The target is a VOC domain-containing protein from Verrucomicrobiota.

Target sequence: MVAKLDGPQFSGGANIAIKCPAHTYDQTVAFYRDTLALPLIEEESDGCIFQFGPNRLWIDKVPNLSHPDIWLEIETNDTEAASSFLKIHGVARRDEVENLREDFNGFFISDPAGVVHLVVGPEEV

Starting minibinder sequence: MTFLEELRRAKRRNPKGFLEILRRLVRGRFLAIARRHPDVDSPEARAEAQEVLAAARESLDDYPPFARRYQVDRLRRLGAAELARAREARQ

Computed backbone of the complex, before any changes:
Amino acid sequence: MVAKLDGPQFSGGANIAIKCPAHTYDQTVAFYRDTLALPLIEEESDGCIFQFGPNRLWIDKVPNLSHPDIWLEIETNDTEAASSFLKIHGVARRDEVENLREDFNGFFISDPAGVVHLVVGPEEV
Amino acid sequence: MTFLEELRRAKRRNPKGFLEILRRLVRGRFLAIARRHPDVDSPEARAEAQEVLAAARESLDDYPPFARRYQVDRLRRLGAAELARAREARQ
Repeated sequence: MVAKLDGPQFSGGANIAIKCPAHTYDQTVAFYRDTLALPLIEEESDGCIFQFGPNRLWIDKVPNLSHPDIWLEIETNDTEAASSFLKIHGVARRDEVENLREDFNGFFISDPAGVVHLVVGPEEV
Repeated sequence: MTFLEELRRAKRRNPKGFLEILRRLVRGRFLAIARRHPDVDSPEARAEAQEVLAAARESLDDYPPFARRYQVDRLRRLGAAELARAREARQ
């Protein structure tokens, strides 16, 4: 018998982002693109995406950042339920991290170590 | 009317629901690519796919940079899935 799940479900997402200081961005991209020669999925002026094993590695150029930061991704079956569940467990949303607009099905949190996670819902078609 | 003009028109008519509409219209364009091209990996099919994604990217020009890039990548994966289904159906 499979127990009925009463709360939202969470799983690790495929996206990992390095929020990269502007002064090391070109060198960091060159490391992944040229030195390691990882498959480049997309390259734009402010960021790149690489295939990184089963994950997608984002290198995002961030002005005025002195140290790199890592954003992780959590998938959930229900973002509204996830938000309420996390709040009950003392995990507040971090809406100030990035403006996602109201039509984006997701939100930011931080884990107890201070690592930012983007919590995203299912894609509807 | 270009695809970009079609997307901008759709956004003006329903800005709150635009992302859902965008996904449906992009999906339709990838289905059309699959129907027009026996080899969905041909240079011609790839060029059409890139044009669809470029228009989608431009239609999100009022989005914050991270959100825009995130949505474009979701559309890229959606399109790849449609082409993969077409490839598999022809085996």

Nothing here rests on measurement; all structures and outcomes are predicted.

## Trial 1: Position 70

Y70R is likely a large setback. In the starting design, Y70 on binder helix 4 hydrogen-bonds to target E73 and rests against target F104 and L118. With arginine, no reliable complex emerges. Arginine could pair with the glutamate, but it presumably replaces the aromatic ring poorly.

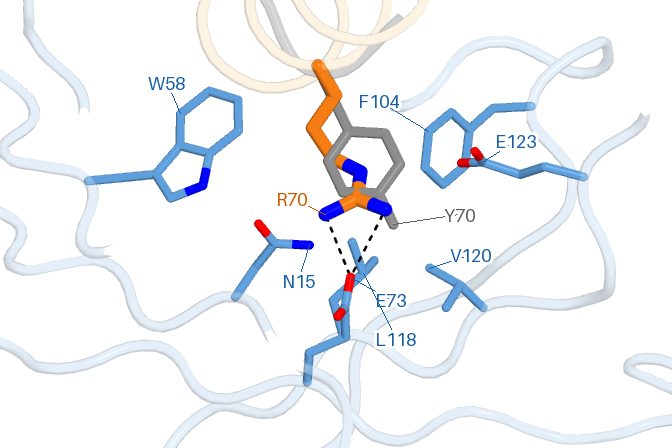
Y70R near target E73, F104 and L118, with the old side chain gray, the new one orange and target residues blue. Dashes in these pictures mark polar contacts in a single prediction; the text counts only contacts that most of the models share.

## Trial 2: Position 69

With R69W present, the binder's hold is predicted to loosen. R69 on helix 4 lies against target G47 and W58 and forms a salt bridge with target D60. Tryptophan touches more of the target's strands but gives up the bridge, suggesting that charge pairing is worth more here than added surface.

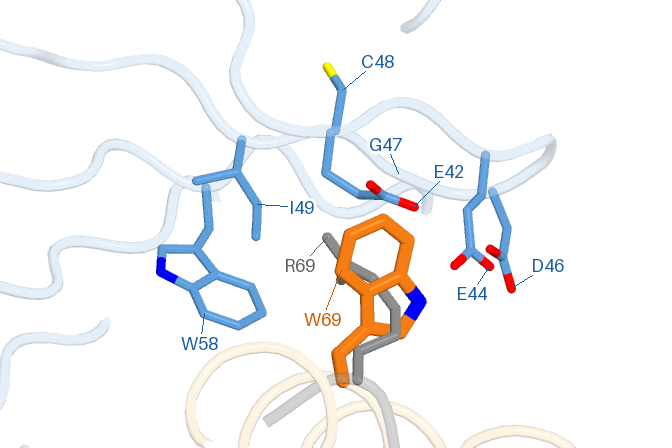
R69W beside target E44, G47, C48, I49 and W58.

## Trial 3: Positions 70, 76 and 77

The prediction for Y70V+R76W+R77W is much poorer binding. The swaps remove the binder's tyrosine ring, the R76 salt bridge to target E42, and the arginine lying against target R56. The binder cannot be placed with confidence, and no single swap can be blamed.

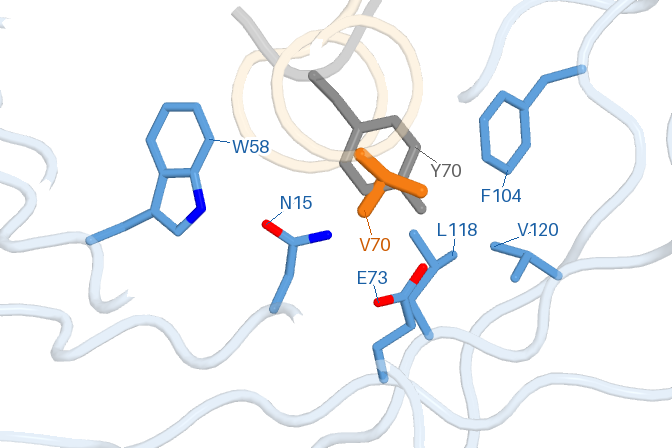
Y70V among target E73, F104 and L118.

## Trial 4: Position 65

The binder bearing P65S is predicted to engage the target more tightly than the running best does. Proline, at the start of helix 4, only grazes target D46, whereas serine hydrogen-bonds to it. A small hydroxyl donor appears to suit this acidic loop residue. P65S is carried forward.

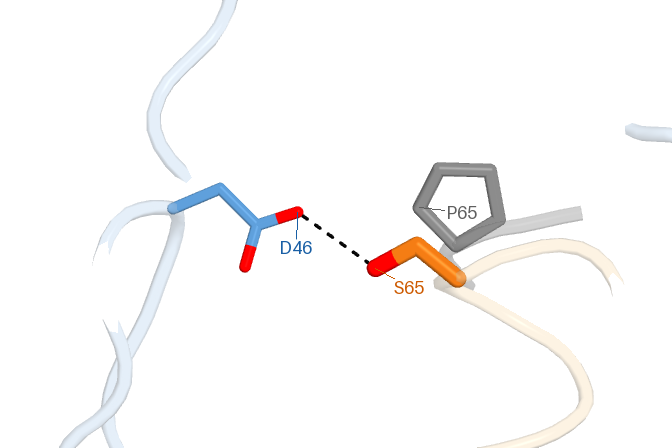
P65S beside target D46.

## Trial 5: Positions 68, 70 and 74

R68E+Y70W+R74K is likely a major setback. In the running best, R68 and R74 form salt bridges with target E44 and E123, respectively. The variant has no dependable modelled arrangement, so repulsion from target E44 and poor fit of the larger ring remain conjectures.

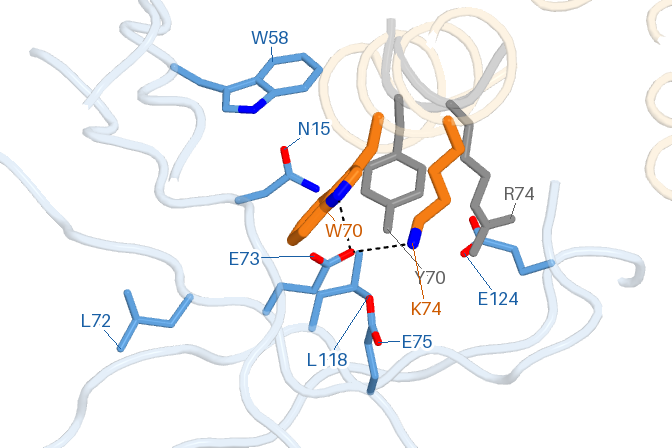
Y70W and R74K near target W58, E73, L118 and E124.

## Trial 6: Positions 57, 68 and 73

Given R57E+R68H+D73E, the binder's hold is expected to loosen. R57 on helix 3 pairs with target E42 and E44, and its replacement sets a negative charge beside E44. Binder H68 loses the bridge to that same glutamate, while D73E keeps its packing on target I49 and W58 but loses the bridge to target R56. Lost charge pairing plausibly explains the decline.

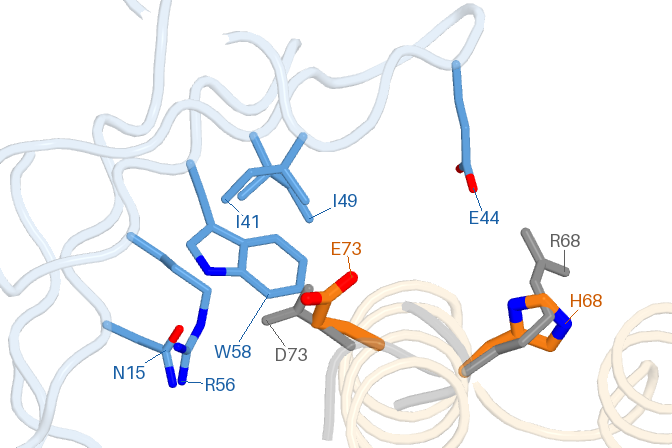
D73E and R68H near target E44, I49, R56 and W58.

## Trial 7: Positions 71, 73 and 85

The prediction for Q71M+D73T+R85K is essentially unchanged binding. Binder M71 settles against target F104, which glutamine only brushes, but T73 gives up the salt bridge to target R56. Binder position 85 makes no lasting contact with either side chain. Gains and losses may cancel, and the running best stays as it is.

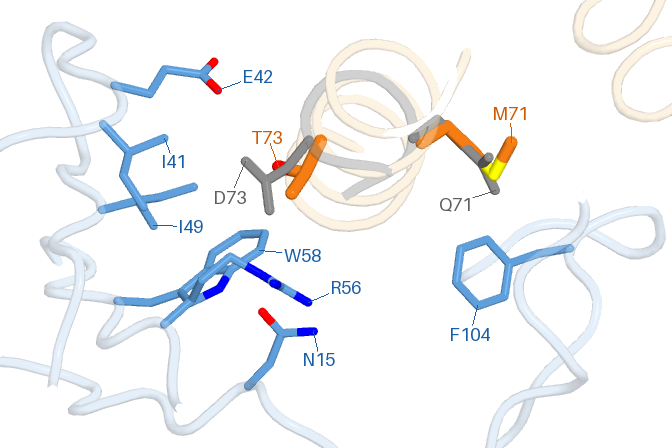
D73T and Q71M near target I49, R56, W58 and F104.

## Trial 8: Positions 23, 64 and 66

The binder bearing R23Y+P64E+F66R is modelled to engage the target far less tightly than the running best does. Binder F66 sits among target W71, E98, L100, F108 and L118. Arginine trades this largely hydrophobic packing for salt bridges to target D60 and E98, close to the like charge of target K19.

Binder E64 loses proline's packing on target N99 and R101, and Y23 exchanges a hydrogen bond to the target E124 backbone for contact with target E123 and V125. Vacating the hydrophobic patch is a likely cause, though it is not isolated.

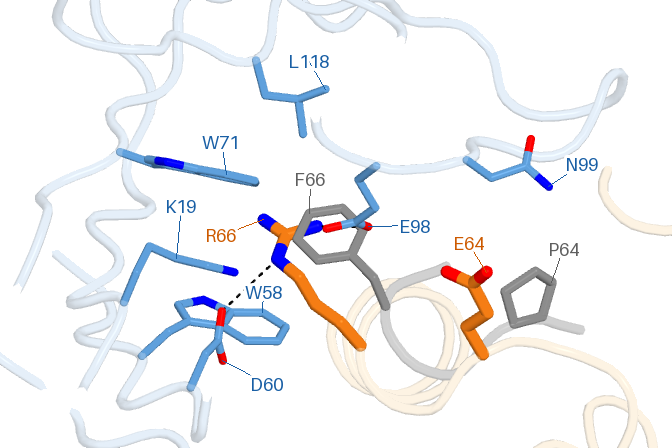
F66R and P64E near target K19, D60, W71, E98 and N99.

## Trial 9: Positions 23, 70 and 77

R23H+Y70N+R77D is likely a severe setback. Aspartate could in principle relieve the repulsion between binder R77 and target R56, but no credible complex is obtained. Loss of the binder's Y70 ring may again contribute, as may loss of R23's hydrogen bond to target E124.

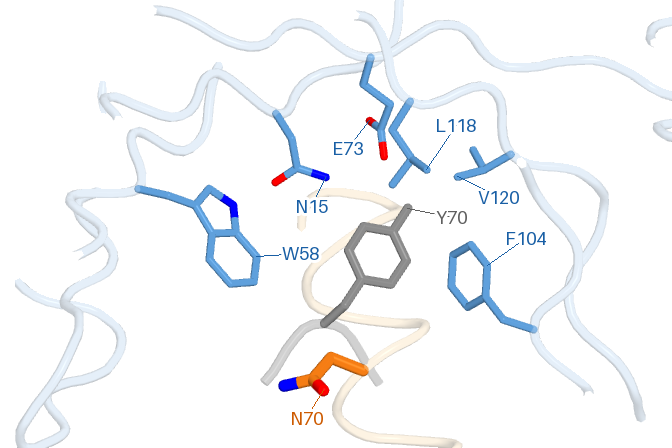
Y70N among target E73, F104 and L118.

## Trial 10: Positions 23, 57 and 66

With R23M+R57Y+F66D in place, the predicted hold loosens greatly. The swaps remove the binder arginines that reach target E124, E42 and E44, and put a carboxylate where F66 meets hydrophobic residues. Burying that charge would be costly, but the binder's placement is too uncertain to confirm this.

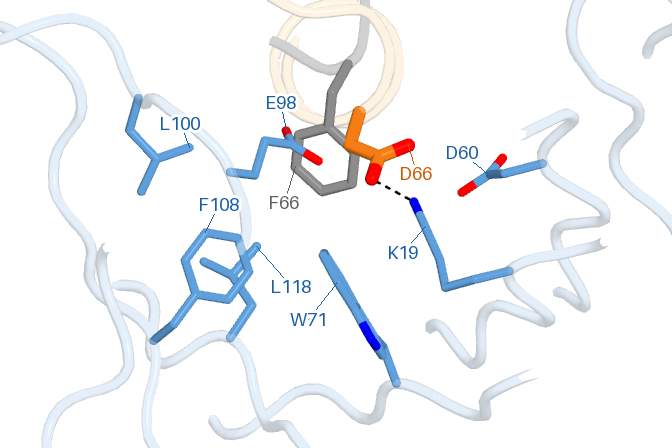
F66D among target W71, L100, F108 and L118.

## Trial 11: Positions 70, 74 and 77

For Y70R+R74L+R77I, the computed result is poorer binding. Here binder R70 does find a place, against target W58, F104 and L118, with salt bridges to target E73 and E124. Binder L74 trades the bridge to target E123 for packing on target E124 and V125, and I77 stays against target R56. Binder F66 also loses target F108. The new contacts apparently fail to repay these changes.

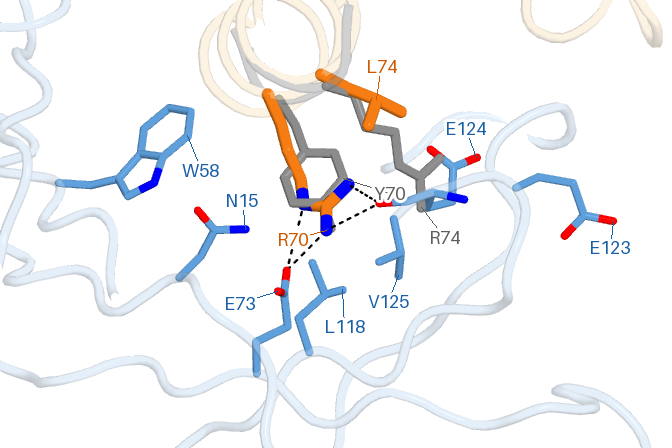
Y70R and R74L near target W58, E73, E123, E124 and V125.

## Trial 12: Positions 19, 63 and 70

The binder bearing L19M+Y63D+Y70V is expected to engage the target less tightly than the running best does. Binder M19 adds a backbone hydrogen bond to target D103, while loop residue D63 forms a salt bridge with target R101 but loses tyrosine's contacts with D103. Binder V70 touches target N15, E73 and L118, without the former hydrogen bond or F104 contact. The lost tyrosine contacts probably outweigh the gains.

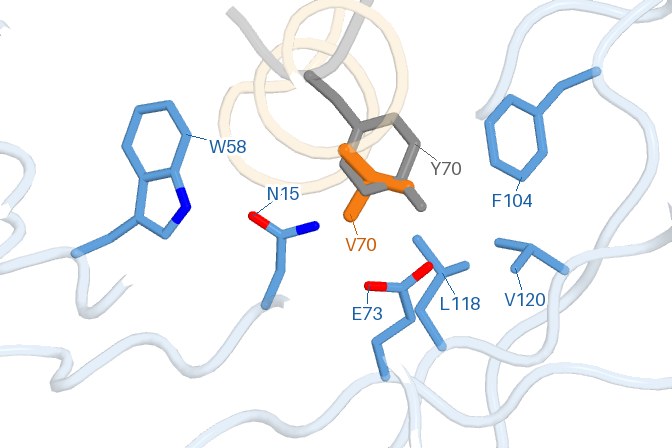
Y70V near target N15, E73, F104 and L118.

## Trial 13: Positions 17, 71 and 82

G17N+Q71M+E82I is likely an improvement. The swapped residues' own contacts explain little: N17 and I82 only graze target D103 and V125, and M71 has no stable partner in this model. Nearby, however, binder F18 and L19 gain backbone hydrogen bonds to target D103, and L19 reaches target F104. The start of helix 2 may therefore be better seated. All three swaps are carried forward.

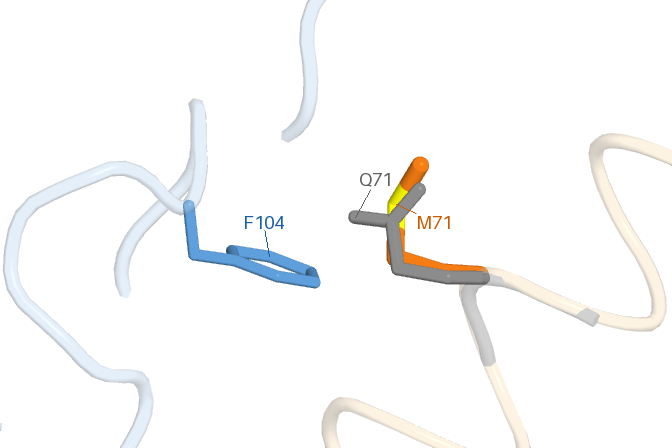
Q71M beside target F104.

## Trial 14: Positions 23, 71 and 78

With R23Y+M71L+L78V, the binder's hold is predicted to weaken. Binder L71 meets target F104, but the shorter V78 loses target V125, and Y23 finds no partner. The backbone hydrogen bonds from binder F18 and L19 to target D103 also disappear, which supports the inference that they matter.

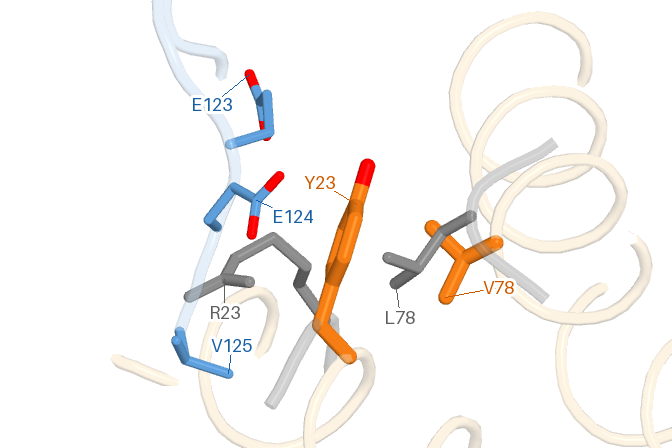
R23Y and L78V near target E123, E124 and V125.

## Trial 15: Positions 18, 23 and 85

The prediction for F18W+R23V+R85M is improved binding. Binder W18 keeps the backbone hydrogen bond to target D103, V23 drops a marginal contact with target E124, and M85 touches target V125 less than arginine does. The benefit may thus be indirect: binder R27 gains a hydrogen bond to the target E124 backbone, Y70 gains one to target E123, and D73 again rests against target R56. These swaps join the running best.

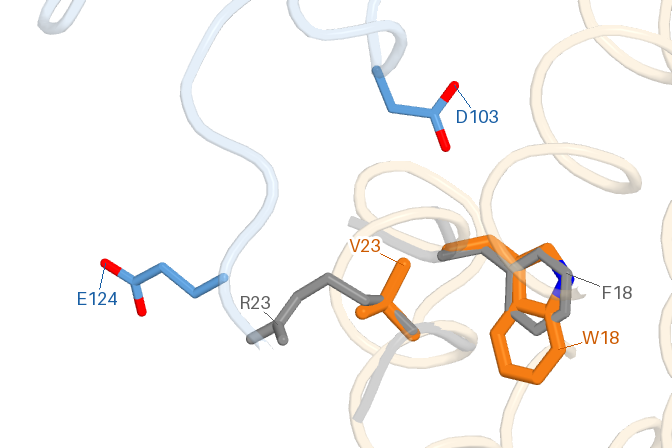
F18W and R23V near target D103 and E124.

## Trial 16: Positions 15, 69 and 81

The binder bearing P15A+R69N+A81P is predicted to engage the target far less tightly than the running best does. Binder N69 hydrogen-bonds to target D46 but abandons target G47, W58 and D60. Binder P81 loses target V125 and, lacking a backbone NH, may distort helix 4. Binder position 15 is peripheral before and after.

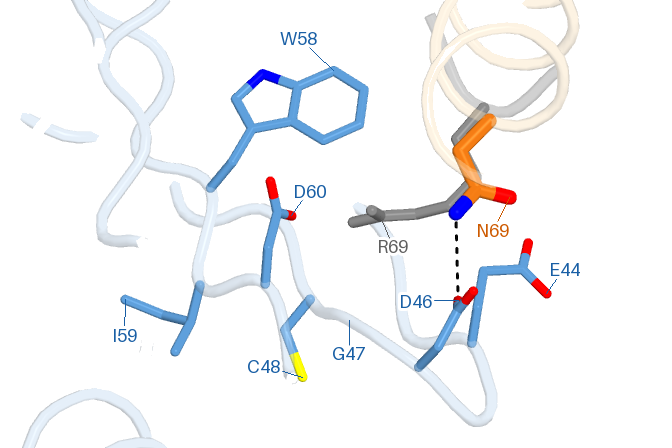
R69N near target D46, G47, W58 and D60.

## The best design and what the target favors

The best design comes from trial 15. It differs from the start by G17N+F18W+R23V+P65S+Q71M+E82I+R85M and is predicted to bind far better, with a confidently modelled interface.

Final sequence: MTFLEELRRAKRRNPKNWLEILVRLVRGRFLAIARRHPDVDSPEARAEAQEVLAAARESLDDYPSFARRYMVDRLRRLGAAILAMAREARQ

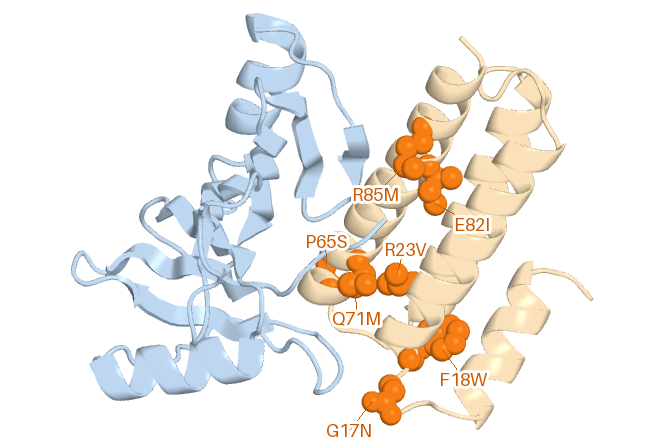
The whole final complex, with the target pale blue, the binder pale orange and side chains that differ from the start as orange spheres.

The predictions favor an interface built on binder helix 4, with aromatic side chains at its center. F66 occupies the patch formed by target W71, L100, F108 and L118, while Y70 combines ring packing with hydrogen bonds to target E73 and E123. Around them, the favored charges are complementary: arginines at binder positions 57, 68 and 76 facing target E42 or E44, R69 facing target D60, and D73 facing target R56.

At the edges, the models favor serine at binder position 65 for target D46, the only gain traced to a single swap. They also favor binder Y63 and the backbone at positions 18 and 19 engaging target D103, and the hydrophobic L78 reaching target V125.

The predictions argue against replacing binder F66, R69 or Y70, since every such variant fares worse, although F66 changes only alongside other residues. More tentatively, they disfavor acidic side chains facing target E44 and proline late in binder helix 4.